# Side-chain requirements of a nanobody at the helix and strand face of acylphosphatase

The site on acylphosphatase from Nitrospirota poses a problem of mixed chemistry. A helix rich in charged and polar side chains runs beside a strand bearing nonpolar ones, so a binder must cover a greasy surface while accommodating acids, amides and bases close by. The binder examined here is a 118-residue nanobody. All structures and binding outcomes are computed, with no affinity measurement behind them.

Target sequence: MPQIESIHIYVSGKVQGVGYRDFTQRRAADLQLKGYARNLADGRVEIEVEGERAKIEELVQSLRQGPPRSKVTAVDISWGPSSNRFHAFSIRS

Starting nanobody: QVQLVETGGGLVQPGGSLKLSCAASGSVSSISAMGWYRQAPGKQRELVATMSRLGNIKSEDSVKGRFTISRDNAKNTVYLQMNSLKPEDTAVYYCNAFVFGNSLKEYWGQGTQVTVSS

This is the structural model for those sequences.
Amino acid sequence: MPQIESIHIYVSGKVQGVGYRDFTQRRAADLQLKGYARNLADGRVEIEVEGERAKIEELVQSLRQGPPRSKVTAVDISWGPSSNRFHAFSIRS
Amino acid sequence: QVQLVETGGGLVQPGGSLKLSCAASGSVSSISAMGWYRQAPGKQRELVATMSRLGNIKSEDSVKGRFTISRDNAKNTVYLQMNSLKPEDTAVYYCNAFVFGNSLKEYWGQGTQVTVSS
Repeated sequence: MPQIESIHIYVSGKVQGVGYRDFTQRRAADLQLKGYARNLADGRVEIEVEGERAKIEELVQSLRQGPPRSKVTAVDISWGPSSNRFHAFSIRS
Repeated sequence: QVQLVETGGGLVQPGGSLKLSCAASGSVSSISAMGWYRQAPGKQRELVATMSRLGNIKSEDSVKGRFTISRDNAKNTVYLQMNSLKPEDTAVYYCNAFVFGNSLKEYWGQGTQVTVSS
């Protein structure tokens, strides 16, 4: 059985208004990861995702690069226990 | 702690080839993704190619078909085979590694110069 892990992610830089949440959703769907992405009032993007560890690592690598119009300056992560509470990867406001 | 050391740079004529190597040392068991970036004088550092733990490759459009990234996991080494080199490929090439533990850490090498000139 695949082991499901959870990670909470904050992305800093020029990351809002550049298609970042859509980019994140598409990558997460391709990797069969569940969770959400949302913009924060301080300019960061918040992402919480659950899934297989190796696929989460692939997502985080993609998030560090970001979509073409972005400029990612930091990616802060915090691993945690999975609650298996997500059924899809969504964009939140 | 991870140290990255690049080798294989040098001067080459247009159309030539070079193979870059980046050997990782230290706490290498936690390395997830490795890759290459480059920085030309007066330019920002840009992605060249990366390879994830799953073996997935992402590369810049301008180098697709000319540059090939590979890894030797037993040696903790990533390679960049550069063919059909052009003067616009002239830059310092940096090795990059992601390490996943309780936090994300990103490591960079010191860089190796690649110069493509007649």

Numbering is sequential along each chain and follows no antibody scheme. The target helix presents E57, E58, V60, Q61, R64 and Q65, and the strand presents V75, I77 and W79. In the starting model, the nanobody's CDR1 and CDR2 loops face the helix, while CDR3 spans helix and strand. Each mutant is built on and compared with the reference, the best design so far, which is initially the starting nanobody.

## N to Y at position 56 and F to W at position 98

Predicted affinity declines from the reference with this pair. In the reference, N56 in CDR2 hydrogen-bonds to target E58, and F98 in CDR3 lies against target Q61 and R64. Both replacements are bulkier and may crowd the helix, but the mutant has no reliable pose, and neither can be singled out.

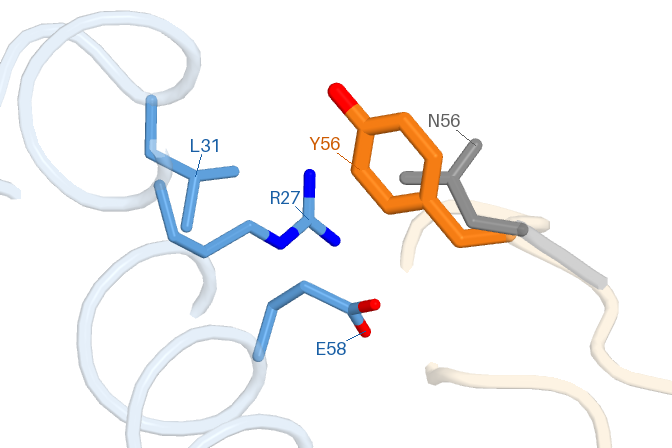
N to Y at position 56 near target R27, L31 and E58, with the old side chain gray, the new one orange and target residues blue. The close-ups each come from a single predicted structure, whose polar contacts are dashed; the text counts only contacts that most of the models share.

## S to N at position 32

Versus the reference, this mutant is predicted to bind worse. S32 in CDR1 hydrogen-bonds to target E57. Asparagine can also donate a hydrogen bond, so its greater size may be the difficulty, although the model is too uncertain to place it.

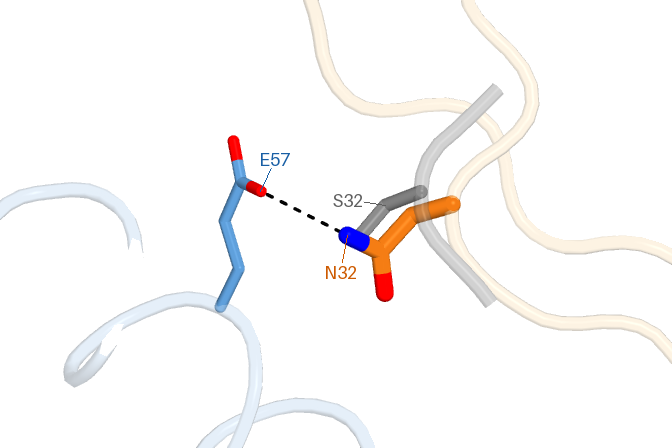
S to N at position 32 beside target E57.

## S to D at position 52 and F to Y at position 100

With these mutations in place, the target is predicted to be engaged far worse than by the reference. S52 in CDR2 hydrogen-bonds to target E58, and F100 in CDR3 covers target E57, V60 and I77. Aspartate would set one acid against another, and tyrosine would bring a hydroxyl to a partly nonpolar patch. No dependable complex emerges to distinguish these explanations.

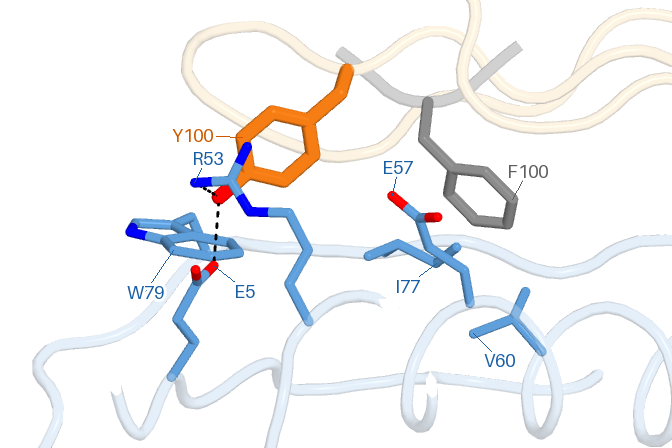
F to Y at position 100 among target E57, V60, I77 and W79.

## R to K at position 53

Predicted affinity shows essentially no departure from the reference. Lysine preserves the salt bridge from this CDR2 position to target E57, although neighboring L54 loses contact with target E58. Either cation appears to serve, and the reference is unchanged.

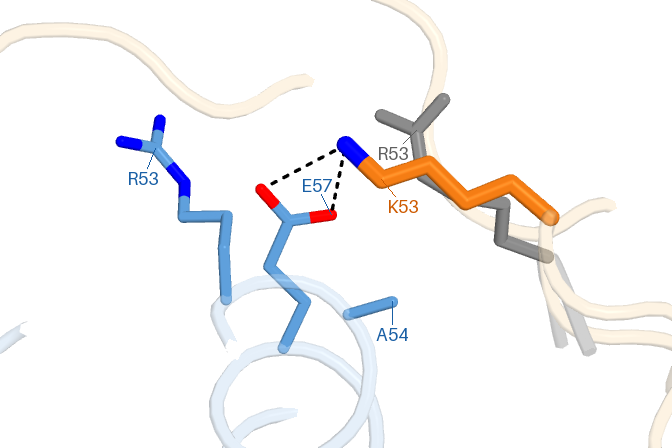
R to K at binder position 53 near target R53, A54 and E57.

## F to M at position 100

Versus the reference, methionine is predicted to bind about equally well. It covers target E57, V60 and I77, as phenylalanine does, and also reaches W79. Binder L104 gains contact with target V60 and R64, while S32 touches target E57 without its hydrogen bond. A flexible nonpolar chain can apparently stand in for the ring, but F100 is retained.

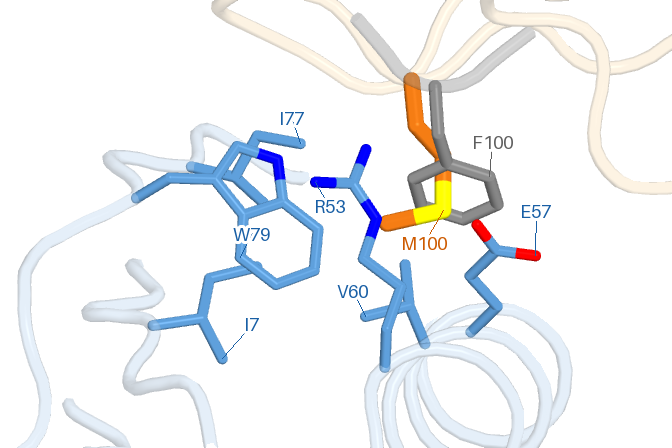
F to M at position 100 among target E57, V60, I77 and W79.

## S to Y at position 32

With tyrosine in place, predicted engagement of the target is worse than for the reference. The mutant cannot be positioned with confidence. Tyrosine has a hydroxyl, like the serine that bonds to target E57, but carries it on a large ring, again suggesting limited room.

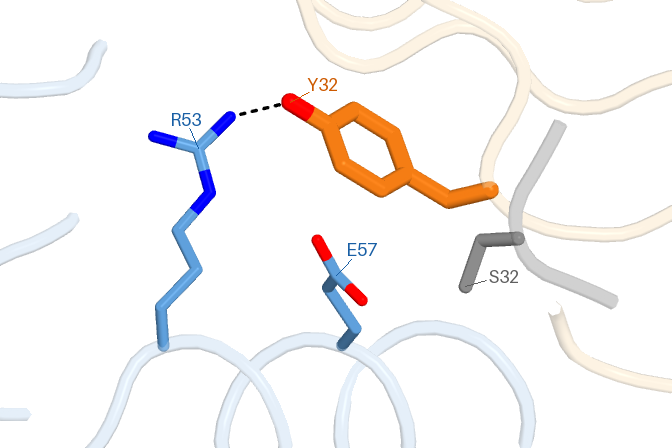
S to Y at position 32 near target R53 and E57.

## F to N at position 98

Predicted affinity falls below that of the reference. F98 offers a broad nonpolar face to the side chains of target Q61 and R64. A small polar amide probably cannot cover the same surface, though there is no trustworthy pose to confirm this.

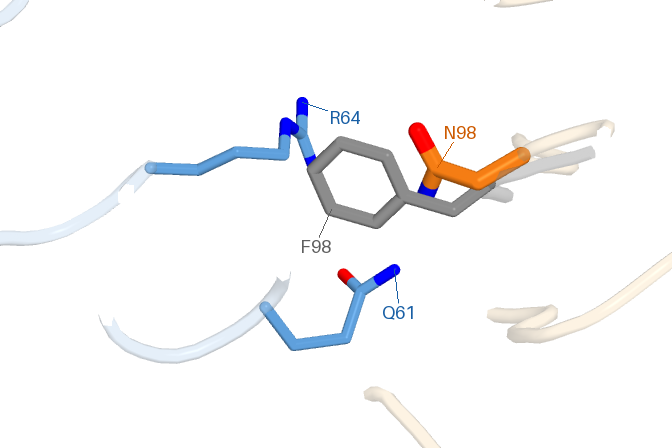
F to N at position 98 beside target Q61 and R64.

## R to Q at position 53 and L to V at position 104

Versus the reference, this mutant is predicted to bind far better, and it becomes the new reference. Q53 gives up the salt bridge to target E57 and finds no lasting partner. In CDR3, L104 lies on target V75 and I77, whereas the shorter V104 lies on I77 and W79.

The nanobody also shifts, bringing framework Q44 and L47 against target K71 and Q65, respectively. F98 now covers target V60, R64 and I77, and F100 moves from I77 to W79. The new seating may account for the gain, but neither mutation can be credited alone.

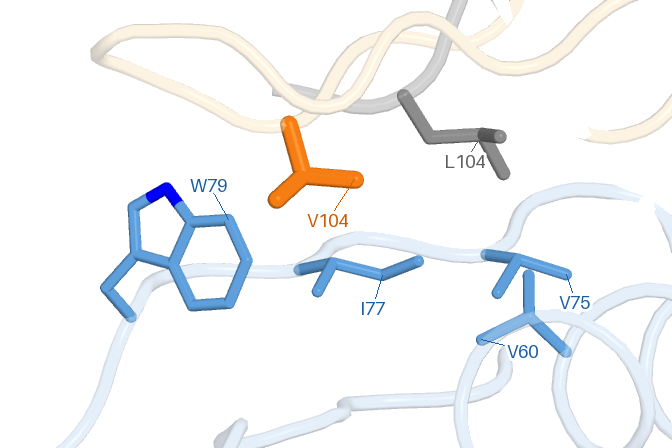
L to V at position 104 among target V60, V75, I77 and W79.

## K to N at position 58 and V to L at position 104

With this pair in place, the target is predicted to be engaged far worse than by the reference. K58 in CDR2 hydrogen-bonds to target Q65, despite lying near the like charge of target R27, and V104 rests on target I77 and W79. The mutant yields no reliable pose. Asparagine may be too short for the bond, or leucine too long for the new seating.

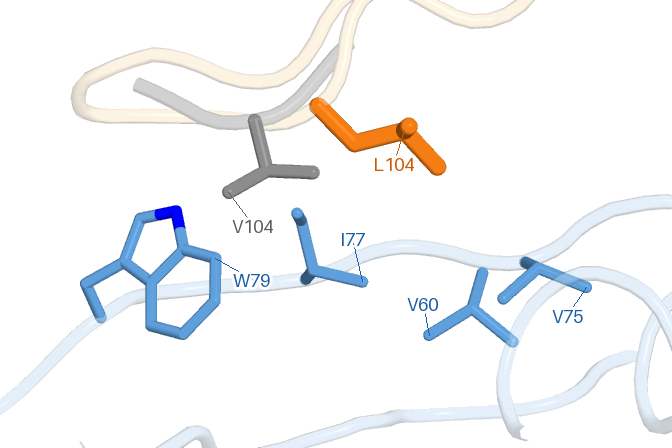
V to L at position 104 among target V60, V75, I77 and W79.

## K to Q at position 58

Predicted affinity stays near that of the reference. Glutamine removes the positive charge near target R27 and hydrogen-bonds to target S62 in place of Q65. The charge therefore seems dispensable, but its removal brings no net benefit, and K58 stays.

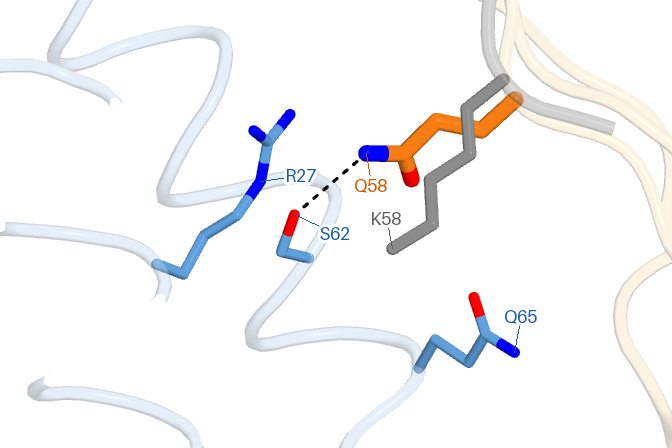
K to Q at position 58 near target R27, S62 and Q65.

## S to D at position 52 and F to H at position 100

Versus the reference, this mutant is predicted to bind far worse, and its pose is unresolved. Aspartate again replaces a hydrogen-bond donor to target E58 with a like charge. Histidine puts a smaller, polar ring where F100 covers target E57, V60 and W79. Either could be responsible.

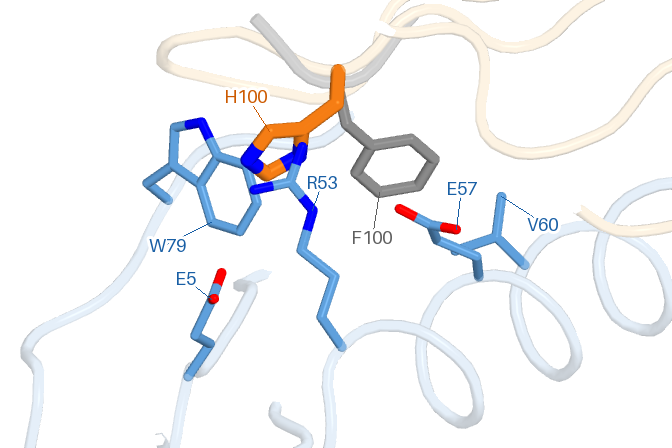
F to H at position 100 near target E57, V60 and W79, with the mutant laid onto the earlier design's pose.

## F to I at position 98 and F to Y at position 100

With both mutations in place, modelled engagement is far worse than for the reference. The two phenylalanines together cover target E57, V60, R64, I77 and W79. Removing one ring and adding a hydroxyl to the other plausibly spoils this fit, but no credible pose is available to apportion the loss.

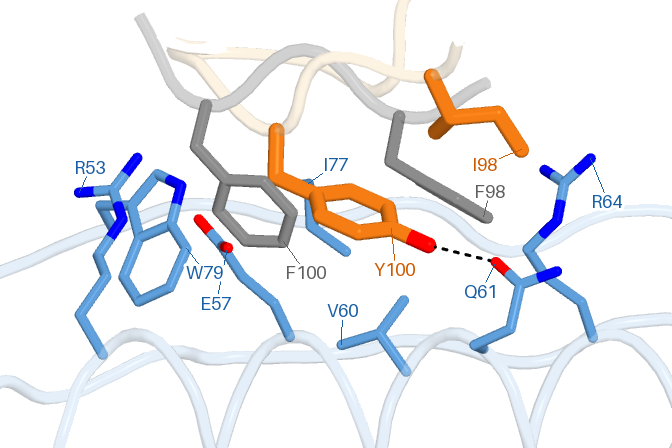
F to I at position 98 and F to Y at position 100 near target V60, R64, I77 and W79.

## S to G at position 32

Predicted affinity improves on the reference, and this mutant replaces it. S32 rests against target E57, whereas glycine only grazes it. The gains lie in CDR2, where T50 and N56 form hydrogen bonds with target Q61, including bonds that involve backbone atoms, although L54 leaves target A54. Removing the side chain may let the nanobody settle more favorably against the helix.

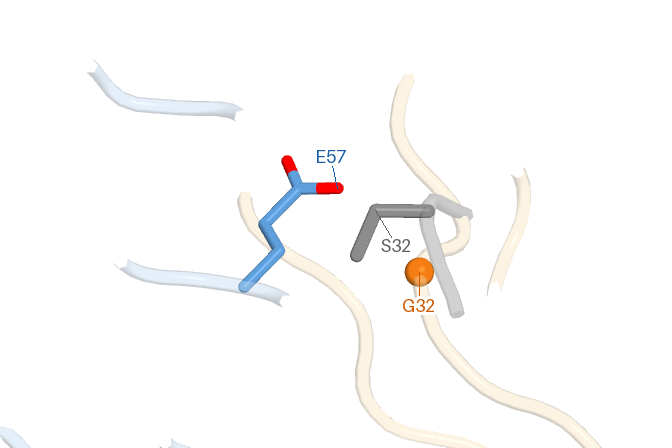
S to G at position 32 beside target E57.

## F to L at position 98 and V to L at position 104

Versus the reference, the double leucine mutant is predicted to bind far worse. F98 covers target V60, R64, V75 and I77, but L98 meets only Q61. L104 lies on target V75 and I77, abandoning the contact V104 makes with W79. The pose shifts, separating L47 from target Q65 and breaking the backbone hydrogen bonds of T50 and N56 with target Q61. Nonpolar character alone seems insufficient for this pair of positions.

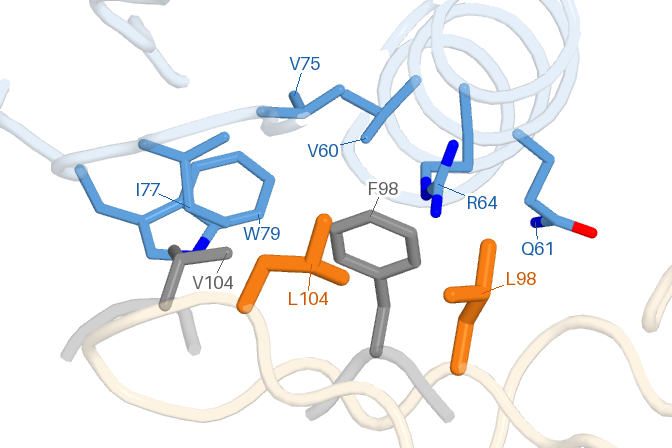
F to L at position 98 and V to L at position 104 near target V60, Q61, R64, V75, I77 and W79.

## L to N at position 54

With asparagine in place, the target is predicted to be engaged far worse than by the reference. L54 in CDR2 leans on target E58, while N54 only brushes target E52 and A54. The nanobody moves, and the hydrogen bonds from T50 to target Q61 and from S52 to target E58 disappear. Leucine may help hold the loop in register.

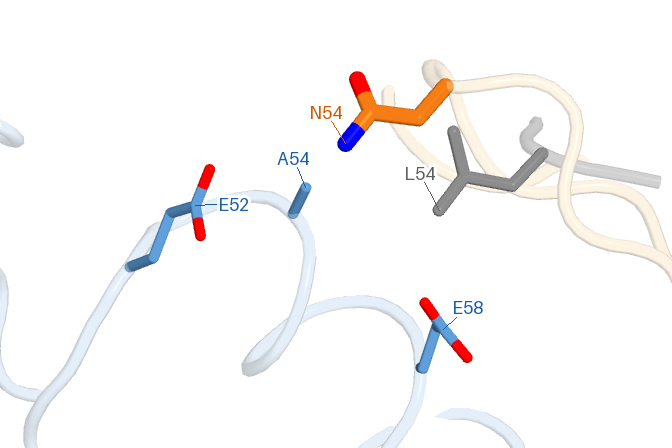
L to N at position 54 near target E52, A54 and E58.

## N to Y at position 56

Predicted affinity declines sharply from the reference. N56 hydrogen-bonds to both target E58 and Q61, whereas tyrosine makes only glancing contact with target K55. T50 also loses its hydrogen bonds to target Q61. Tested alone, this mutation suggests that the compact amide fits a polar network that the ring cannot join.

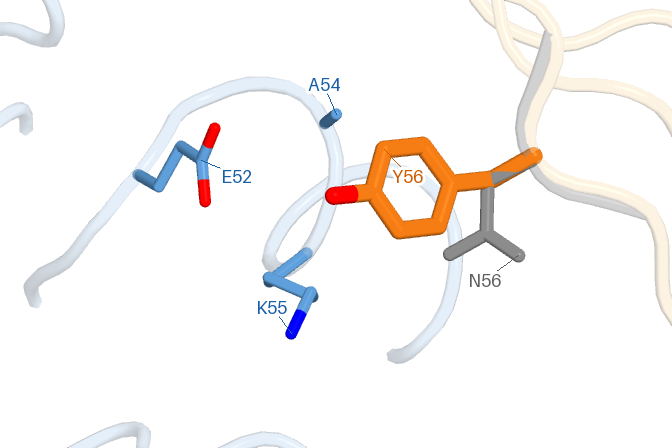
N to Y at position 56 near target E52, A54 and K55, with the old binder laid onto the new pose.

## F to L at position 98

Versus the reference, this single mutant is predicted to bind far worse. Leucine touches target Q61 and R64 but misses V60, V75 and I77, which phenylalanine reaches. The pose shifts, again costing the L47 contact with target Q65 and the backbone bonds with target Q61. This mutation is thus sufficient for a large predicted loss, so the earlier double leucine mutant says little about position 104.

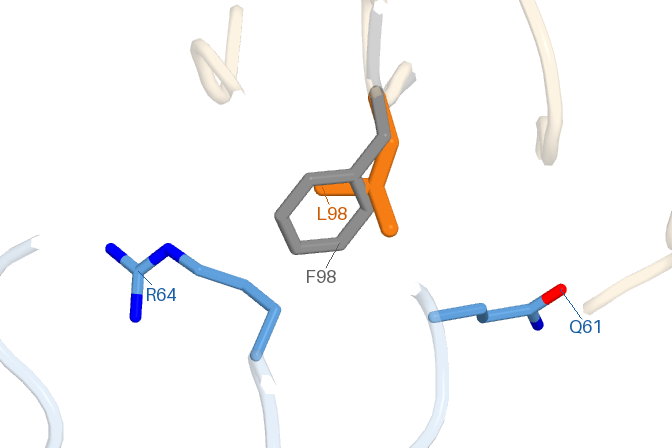
F to L at position 98 beside target Q61 and R64, with the old binder laid onto the new pose.

## G to N at position 32

With asparagine in place, modelled engagement is worse than for the reference. Unlike glycine, N32 sits against target E57 and hydrogen-bonds to it. However, T50 and N56 lose their backbone bonds with target Q61, and K58 also leaves that residue. The local gain appears to cost a better fit along CDR2.

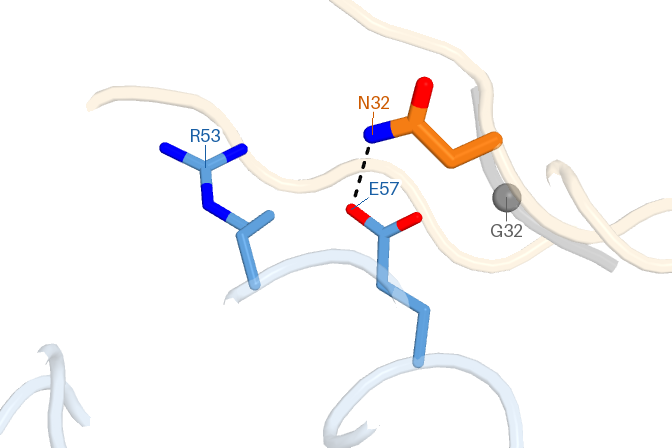
G to N at position 32 near target R53 and E57.

## Q to R at position 53

Predicted affinity improves on the reference, and the mutation is kept. Q53 hardly reaches target E57, while arginine restores the salt bridge with no other contact changing. This suggests that the earlier paired gain owes more to V104 than to Q53, although valine is never tested alone.

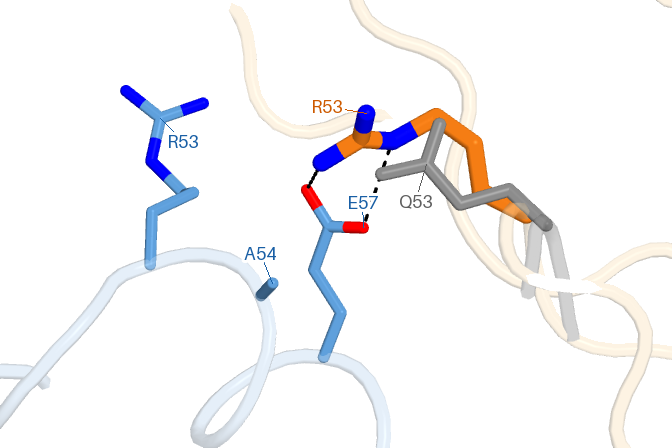
Q to R at binder position 53 near target R53, A54 and E57.

## The final design and the requirements of the site

The last mutant is the best overall, with a confidently modelled interface and far better predicted binding than the starting nanobody. It differs from the start only by S to G at position 32 and L to V at position 104.

Final nanobody: QVQLVETGGGLVQPGGSLKLSCAASGSVSSIGAMGWYRQAPGKQRELVATMSRLGNIKSEDSVKGRFTISRDNAKNTVYLQMNSLKPEDTAVYYCNAFVFGNSVKEYWGQGTQVTVSS

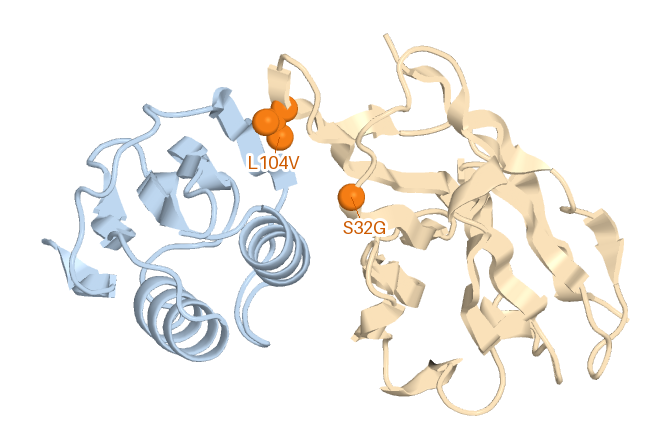
The final complex, with the target pale blue, the binder pale orange and side chains that differ from the start as orange spheres.

Across the nonpolar patch, the predictions favor phenylalanine at binder position 98, spanning target V60, R64, V75 and I77. Position 100 suits a large nonpolar residue over target V60 and W79, with methionine matching phenylalanine in the starting design. Valine at position 104, against target I77 and W79, accompanies the better designs. Binder G101 and E106, never varied, add a backbone hydrogen bond to target W79 and a salt bridge to target R64.

Along the helix, the predictions favor a cation at binder position 53 facing target E57, and compact polar residues at 50, 52 and 56 bonding with target E58 and Q61. They favor glycine at binder position 32 and leucine over asparagine at 54, although L54 shows no steady contact in the final model. Binder position 58 accepts lysine or glutamine.

The predictions argue against bulk at binder position 32, tyrosine at 56 and smaller side chains at 98. An acid at 52 and polar rings at 100 are also suspect, though they occur only in paired mutations. Above all, the models favor side chains that preserve the seating of CDR2 on the helix and CDR3 on the nonpolar patch, even at the cost of a local hydrogen bond.